# Refining a minibinder against 2-dehydropantoate 2-reductase

The target is a bacterial 2-dehydropantoate 2-reductase, an enzyme of pantothenate biosynthesis. Its site for the binder spans helices, strands and loops, and combines hydrophobic surfaces with charged and polar side chains.

Target sequence: MVKVAIAGIGGVGGYFGGKLAQYYQNSEEVAVYFIARGENEKVIRQQGISVETPSENFTAQPRLVTSDPLQIGEVDLLICCTKSYDLEQSITQLKPCISHNTVILPLLNGIDSYDRIKAVYPENEVWDGCVYIVSRLTAPGHITVSGDINSLFFGSEEGTIAKLEQVLQLFKAAGINATLSQNIQQTIWEKYLFISTIATLTSYLNASMGAILEKKESIDLLHSLLHEIMQIAKAKGIIVQPDTIQKITTRMAKLPYETTSSMHSDYLSGKTTEVDSLTGYVVKLGEQLQIPTPTYTQLYTALKAREAR

Starting binder sequence: MSDSRKYTLDEAMSRLQEFFQSDDLSEEAYAEAEELAEQIIELAPGDFENAEKWLALWFLIDEKRRR

Predicted starting complex, target first:
Amino acid sequence: MVKVAIAGIGGVGGYFGGKLAQYYQNSEEVAVYFIARGENEKVIRQQGISVETPSENFTAQPRLVTSDPLQIGEVDLLICCTKSYDLEQSITQLKPCISHNTVILPLLNGIDSYDRIKAVYPENEVWDGCVYIVSRLTAPGHITVSGDINSLFFGSEEGTIAKLEQVLQLFKAAGINATLSQNIQQTIWEKYLFISTIATLTSYLNASMGAILEKKESIDLLHSLLHEIMQIAKAKGIIVQPDTIQKITTRMAKLPYETTSSMHSDYLSGKTTEVDSLTGYVVKLGEQLQIPTPTYTQLYTALKAREAR
Amino acid sequence: MSDSRKYTLDEAMSRLQEFFQSDDLSEEAYAEAEELAEQIIELAPGDFENAEKWLALWFLIDEKRRR
């Protein structure tokens, strides 16, 4: 029996966890568990998890949904889908689920999850992952997915090929569009170059992407952020193409005028933000690598001061 | 404006999924995939608050090209 736990049943965890729970609901080979709290836990326990996409509408029951990891016990795979600011607390509380054989797969935004998990569980195998999906927890136990194209990428430089392929097949059998990446660091950094810069700038300027592209001053800030993070990516061994800035800017211009970032939306609604992972981590890497990040540092400082109020 | 055919949302999604499943690595195929992604973004009902989610299609095209 392969035991899989999903921690953080929001848009990402709910969709991918829902696909796993649906396929393996009556399996003798795979057991799927949800770690959830509050109304989300109650609704899923009573009614299952509801997932709605343009092409699908289904309800699935995990083997167990609970807020108490002792009820699950040790698992073979822990998929972490929490918000970045909850990561350490979540994985520390999940210690009853984590044996020496447990593989931990983070699917958070940002690129600092591996290091943060290893700081808590240095002996465990920790992978890297990223997802491409437009999904939301629209009500307790209810996930709405916009569009039918989504993807999960994962990999590890340290993982055994056999285990990585086993998990790939586990995902694919459940209908997840999963890819085992040969260079997961390249994959997650290419996403991060875009996400970090747009989250930082939309939040700092309190502006949509369309508004940013209307002003030379805003475009100059965008270019400064991109130059700084690209230098860090290069120092980390990431291949950065000469046309990266032009490619990102061209794609931004094709988005609807009012498009913004999830971090900007969180600032607007007074929610806790992922600014430490999406902005602050670039500053931290710059310090560690002795690469100046003056624009990132200025904007991070301003965003942190705004969040404290 | 593109000279490519305009599709409904369902048609554009289906054709882009065919691209991801195909072995056609020509520059013409990638250019068509970029055009389809643009049309999907214009046509999809949606949430303007999550740029990273809307760009998923382009990142998937980039990932296929890298392989």

The binder has 67 residues in three helices. Helix 3 makes most of the contacts, lying against the target's Tyr132, Phe153, Phe194 and Leu255. Helix 2 offers acidic side chains to the target's Arg251 and Lys254, while helix 1 touches the target loop carrying Ile149.

All structures here are predictions, and each verdict on binding comes from computed assessment of their interfaces, with nothing measured. Each round makes one or more replacements in the template, meaning the best design so far.

## Round 1: A51V, W58Q and R66F

With A51V, W58Q and R66F, the design ranks lower than the starting template. The binder's Val51 keeps its backbone hydrogen bond to target Thr260 and touches more surface than alanine does. However, Gln58 gives up the tryptophan's packing against target Lys254 and Leu255, and Phe66 loses the salt bridge to target Glu190. These losses may outweigh the added packing, although the replacements cannot be judged separately. None is kept.

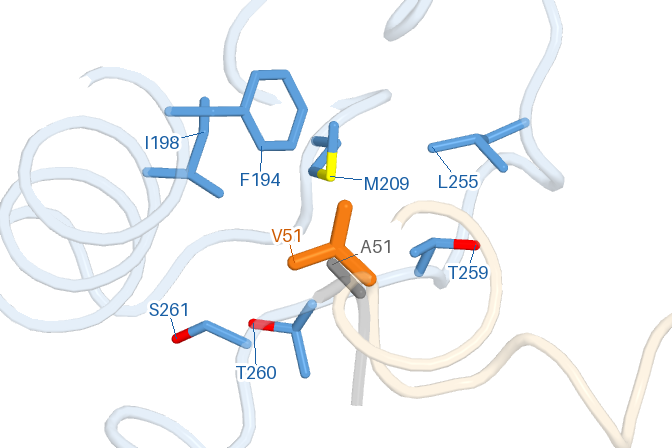
A51V near Phe194, Met209 and Thr260, with the old side chain in gray, the new one in orange and target residues in blue. Only one of the repeated predictions is pictured each time, with dashes for its possible hydrogen bonds; the description keeps to bonds found in a majority of the models.

## Round 2: E49L, A56L and E63A

The combination of E49L, A56L and E63A underperforms in silico and is discarded. Binder position 49 trades its salt bridge with target Arg136 for contact with Glu258 and a backbone hydrogen bond to Thr260, while Leu56 extends to target Lys191. Ala63 no longer places a negative charge beside target Glu190, but it also forfeits the hydrogen bond to Thr187. The lost polar interactions are a plausible cause.

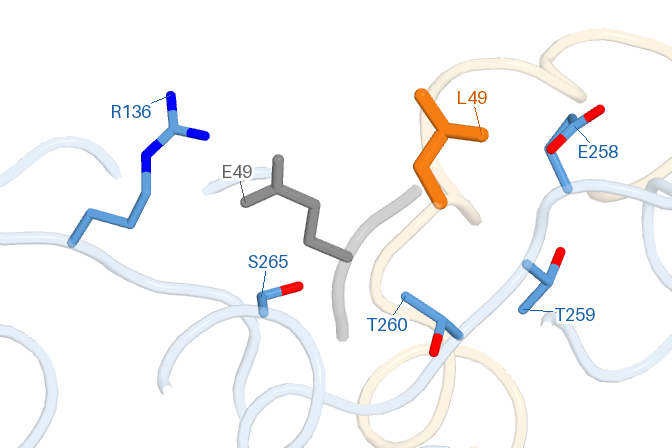
E49L with the target's Arg136, Glu258 and Thr260.

## Round 3: E34K

E34K alone makes the design less likely to bind, by the model. The binder's Glu34 forms a salt bridge with target Arg251, whereas lysine finds no stable partner. Reversing the charge probably turns an attraction into a repulsion. Elsewhere, the binder's Glu49 parts from target Arg136, and Trp58 from target Leu255. The template keeps Glu34.

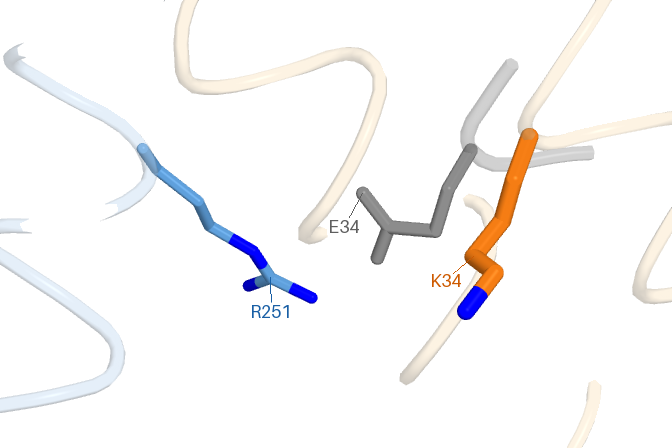
E34K beside the target's Arg251.

## Round 4: E63D, R66M and R67E

The variant carrying E63D, R66M and R67E is expected to be a weaker binder, so the template stands. Asp63, one methylene shorter than glutamate, loses the hydrogen bond to target Thr187. Uncharged Met66 only grazes target Glu190, and Glu67 drops the arginine's hydrogen bond to target Thr179. Together, the replacements appear to loosen the binder's C-terminal end.

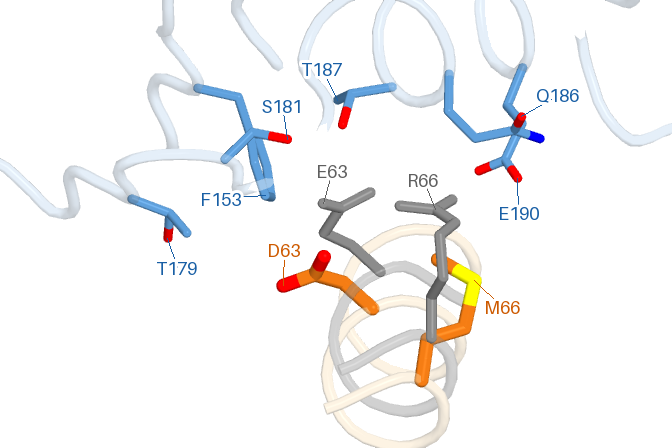
E63D and R66M near the target's Phe153, Thr187 and Glu190.

## Round 5: F20L, N50Y and L55F

With F20L, N50Y and L55F, the design outperforms the template in silico. The binder's Leu55 rests on target Phe194, and the larger phenylalanine also reaches Arg251, Met252 and Leu255. Similarly, Tyr50 extends the asparagine's contact with target Ser262 to Ser261 and Ser265, hydrogen bonding to the latter. Position 20 only brushes target Ile149 with either side chain.

Fuller packing by the new aromatic rings is the likely explanation, though this round cannot apportion the credit. All three replacements enter the template.

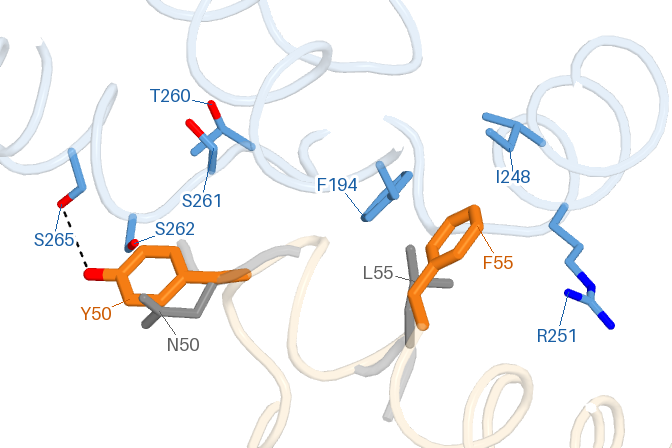
N50Y and L55F with the target's Phe194, Arg251, Ser262 and Ser265.

## Round 6: K53D

K53D ranks higher and is carried forward. Both lysine and aspartate lie against target Val134, and the binder's Leu57 regains a contact with target Ile149 lost in round 5. These small differences explain little. One possibility is electrostatic: target Arg136 is nearby and should favor a negative neighbor over a positive one, even without a salt bridge.

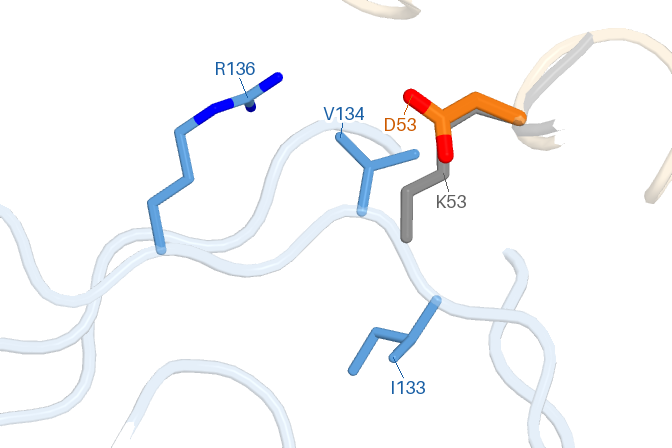
K53D near the target's Ile133, Val134 and Arg136.

## Round 7: D47E

The replacement D47E yields a design that is more likely to bind, by the model, and it becomes the template. The binder's Asp47 makes a backbone hydrogen bond with target Ser146, whereas Glu47 bonds to the backbone of target Gly147.

Other binder residues adjust: Ile41 gains target Leu255 and Pro256, and Phe48 gains target Ser146, while Met13 and Leu57 lose contact with target Asp148 and Ile149, respectively. Since the charge is unchanged, the longer reach may let the binder's loop sit more comfortably.

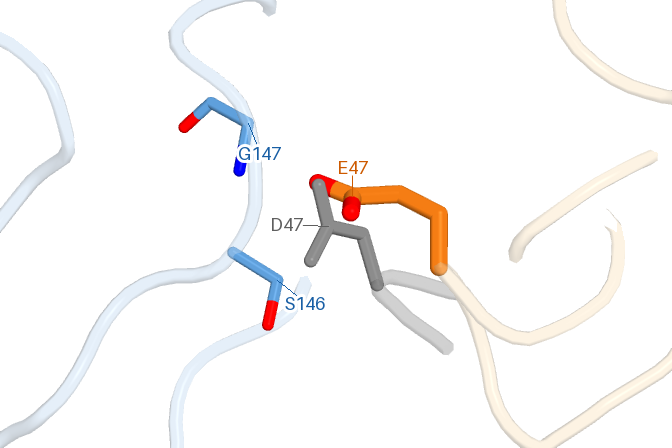
D47E beside the target's Ser146 and Gly147.

## Round 8: Q17K

Q17K ranks about level with the template and is not adopted. Lysine exchanges glutamine's hydrogen bond to the backbone of target Asp148 for a salt bridge with that residue, and still touches target Ile149. A new ion pair need not bring a net gain, perhaps because it displaces an existing bond and must compete with water.

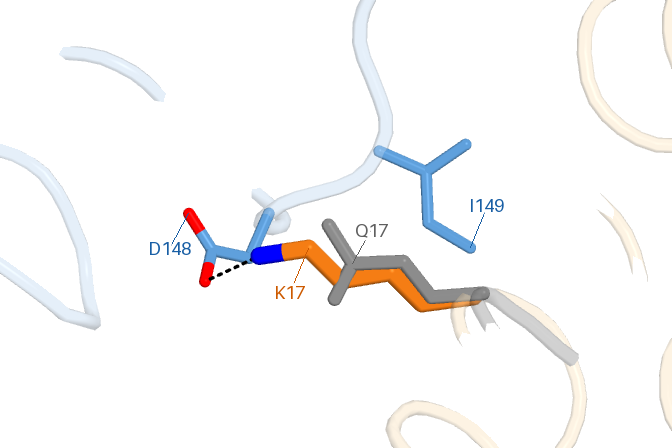
Q17K with the target's Asp148 and Ile149.

## Round 9: F59L

After F59L, the design performs much the same in silico. Leucine preserves contact with target Tyr132 and Lys191 but loses Phe194, amid scattered gains and losses elsewhere. A smaller hydrophobic side chain seems adequate here, possibly because the binder's Phe55 still covers target Phe194. The template retains Phe59.

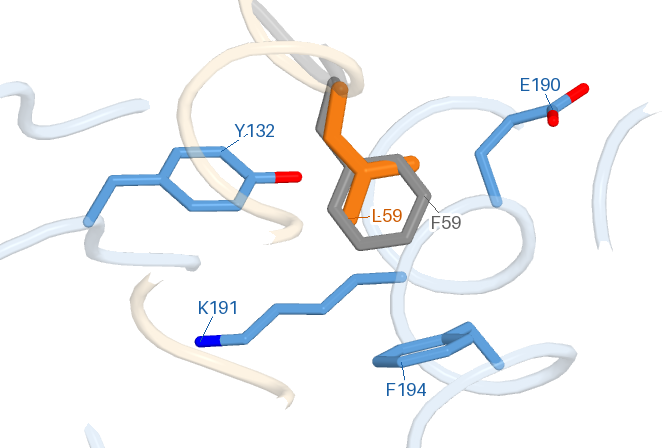
F59L among the target's Tyr132, Lys191 and Phe194.

## Round 10: F55V

F55V is expected to give a weaker binder and is rejected. Valine still touches target Phe194 but falls short of Arg251, Met252 and Leu255. The binder's Ala51 also shifts from target Phe194 and Met209 to Ile198. This single replacement suggests that position 55 needs enough bulk to span its hydrophobic surroundings, and valine's low helix propensity may add to the penalty.

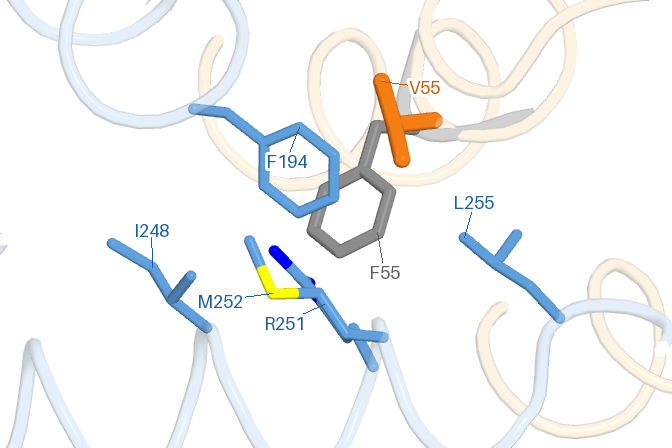
F55V with the target's Phe194, Arg251, Met252 and Leu255.

## Round 11: L20K, F48Y and R66V

Together, L20K, F48Y and R66V rank lower, leaving the template unchanged. The binder's Lys20 gains a hydrogen bond to target Ser151, and Tyr48 adds contact with target Gly147. Against this, Val66 loses target Gln186 and the Glu190 salt bridge. The binder's Leu16 and Gln17 also leave target Ile149, and Leu60 leaves target Tyr132. As in rounds 1 and 4, a nonpolar residue at position 66 accompanies a decline, but the other replacements prevent a firm attribution.

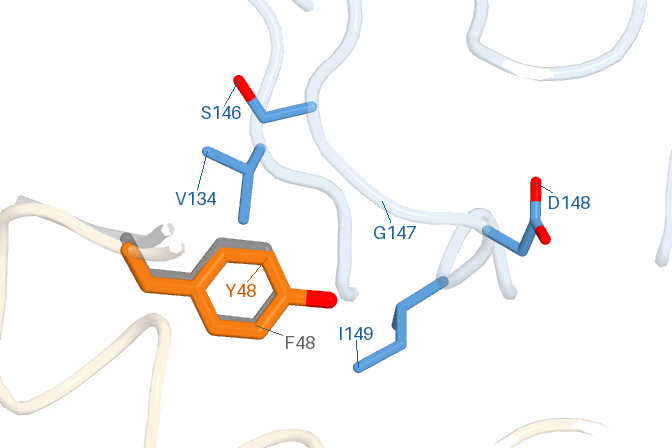
F48Y near the target's Val134, Ser146 and Gly147.

## Round 12: Q21N

With Q21N, the design is about as likely to bind as before, by the model. The binder's Gln21 has no persistent target partner, and asparagine only skims target Asn177. The position appears too peripheral for this conservative change to matter, and Gln21 stays.

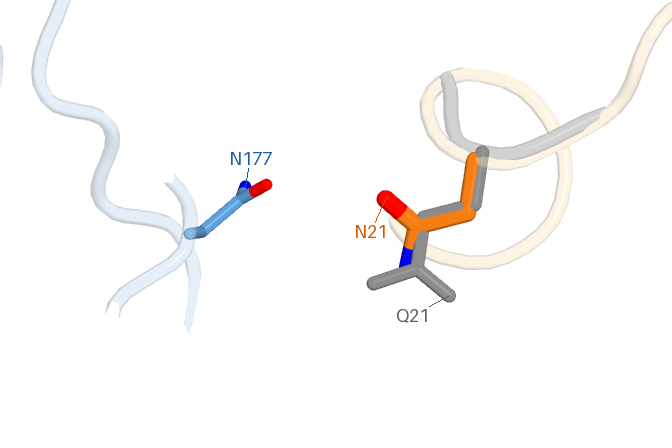
Q21N beside the target's Asn177.

## Round 13: L60Y

L60Y underperforms the template in silico and is set aside. The binder's Leu60 sits against target Tyr132 and Phe153. Tyrosine keeps Phe153, adds target Ile149 and Ser151, and hydrogen bonds to Asn177, but it loses Tyr132. Additional contacts do not guarantee a better fit: the lost packing may matter more, or the rigid ring may be awkward to accommodate.

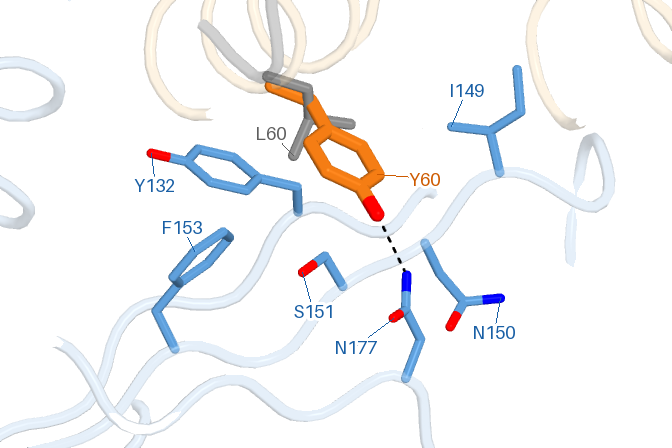
L60Y among the target's Tyr132, Ile149, Phe153 and Asn177.

## Round 14: R66Q

R66Q leaves the ranking essentially unchanged. Glutamine makes a hydrogen bond to target Glu190 in place of the salt bridge, and the binder's Glu63 now lies close to that same acidic residue. A neutral polar partner for Glu190 appears sufficient. With no gain, the template keeps Arg66.

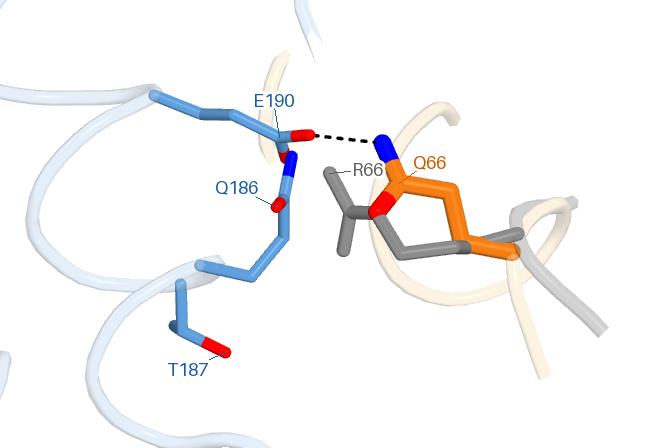
R66Q with the target's Gln186, Thr187 and Glu190.

## Round 15: Y50F

The Y50F variant is expected to bind about as well as the template. Removing the hydroxyl eliminates the hydrogen bond to target Ser265, but the ring still lies across Ser261, Ser262 and Ser265. Whatever the binder's Tyr50 contributes therefore probably comes from its ring. Tyrosine is retained.

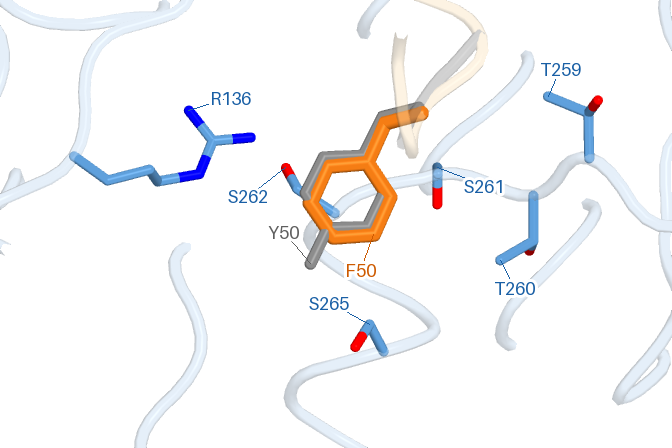
Y50F against the target's Ser261, Ser262 and Ser265.

## Round 16: L60M

L60M roughly matches the template in silico and is not taken up. Like tyrosine in round 13, methionine reaches target Ile149 and Ser151, but it keeps Tyr132 and releases Phe153. The comparison suggests that an aliphatic side chain in contact with target Tyr132 is what suits this position.

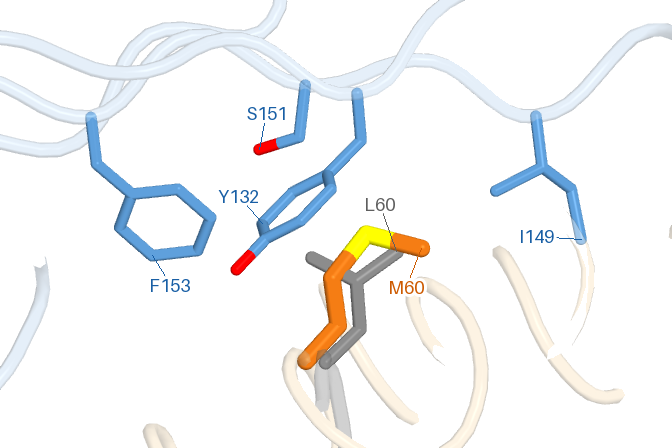
L60M among the target's Tyr132, Ile149, Ser151 and Phe153.

## Round 17: R66K

R66K ranks alongside the template, which again keeps Arg66. Lysine preserves the salt bridge with target Glu190 while giving up contact with Gln186. As with glutamine, a polar link to Glu190 seems to be enough.

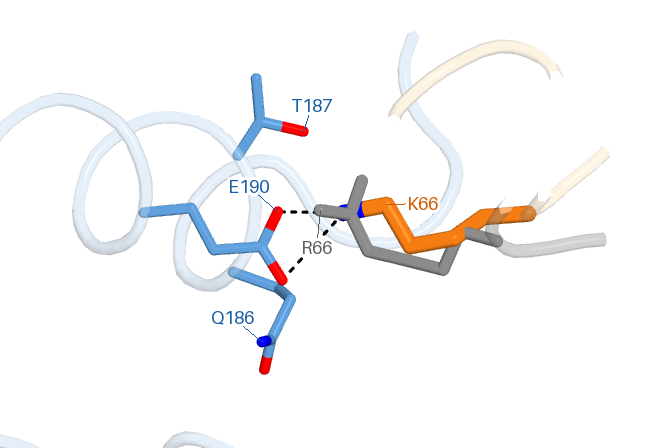
R66K near the target's Gln186, Thr187 and Glu190.

## The resulting design

The best design overall is the template established in round 7, carrying F20L, D47E, N50Y, K53D and L55F. It ranks far higher than the starting binder, and its interface is predicted with confidence.

Final binder sequence: MSDSRKYTLDEAMSRLQEFLQSDDLSEEAYAEAEELAEQIIELAPGEFEYAEDWFALWFLIDEKRRR

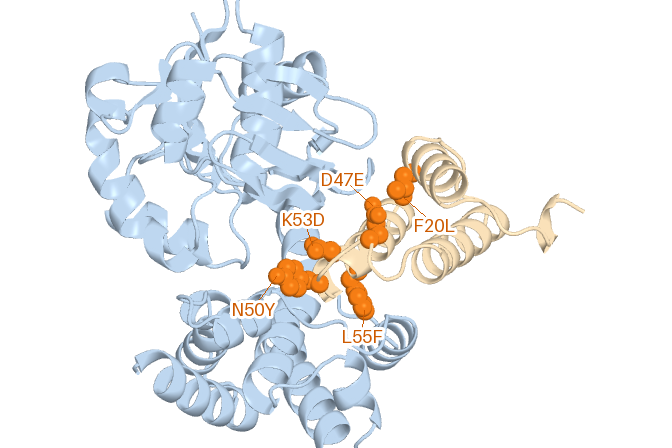
The whole final complex, with the target in pale blue, the binder in pale orange and side chains that differ from the start as orange spheres.

## What this target wants from a binder

The predictions favor a hydrophobic face on binder helix 3, formed by Trp54, Phe55, Trp58, Phe59 and Leu60. Position 55 suits a large ring that spans target Phe194, Met252 and Leu255. Position 59 accepts phenylalanine or leucine, and position 60 accepts leucine or methionine against target Tyr132.

Around this face, the model favors glutamate at binder position 47 to reach the backbone of target Gly147, and aspartate over lysine at 53, near target Arg136. Tyrosine or phenylalanine serves at 50, over the target's serines. The binder's Glu34, Glu38 and Asp62 complement the basic target patch of Lys247, Arg251 and Lys254, although only Glu34 is tested. At 66, arginine, lysine or glutamine can each partner target Glu190.

The predictions argue most directly against lysine at binder position 34, valine at 55 and tyrosine at 60. More tentatively, since the evidence comes from combined replacements, they discourage giving up Trp58 or Glu49, shortening Glu63, or placing a nonpolar side chain at 66.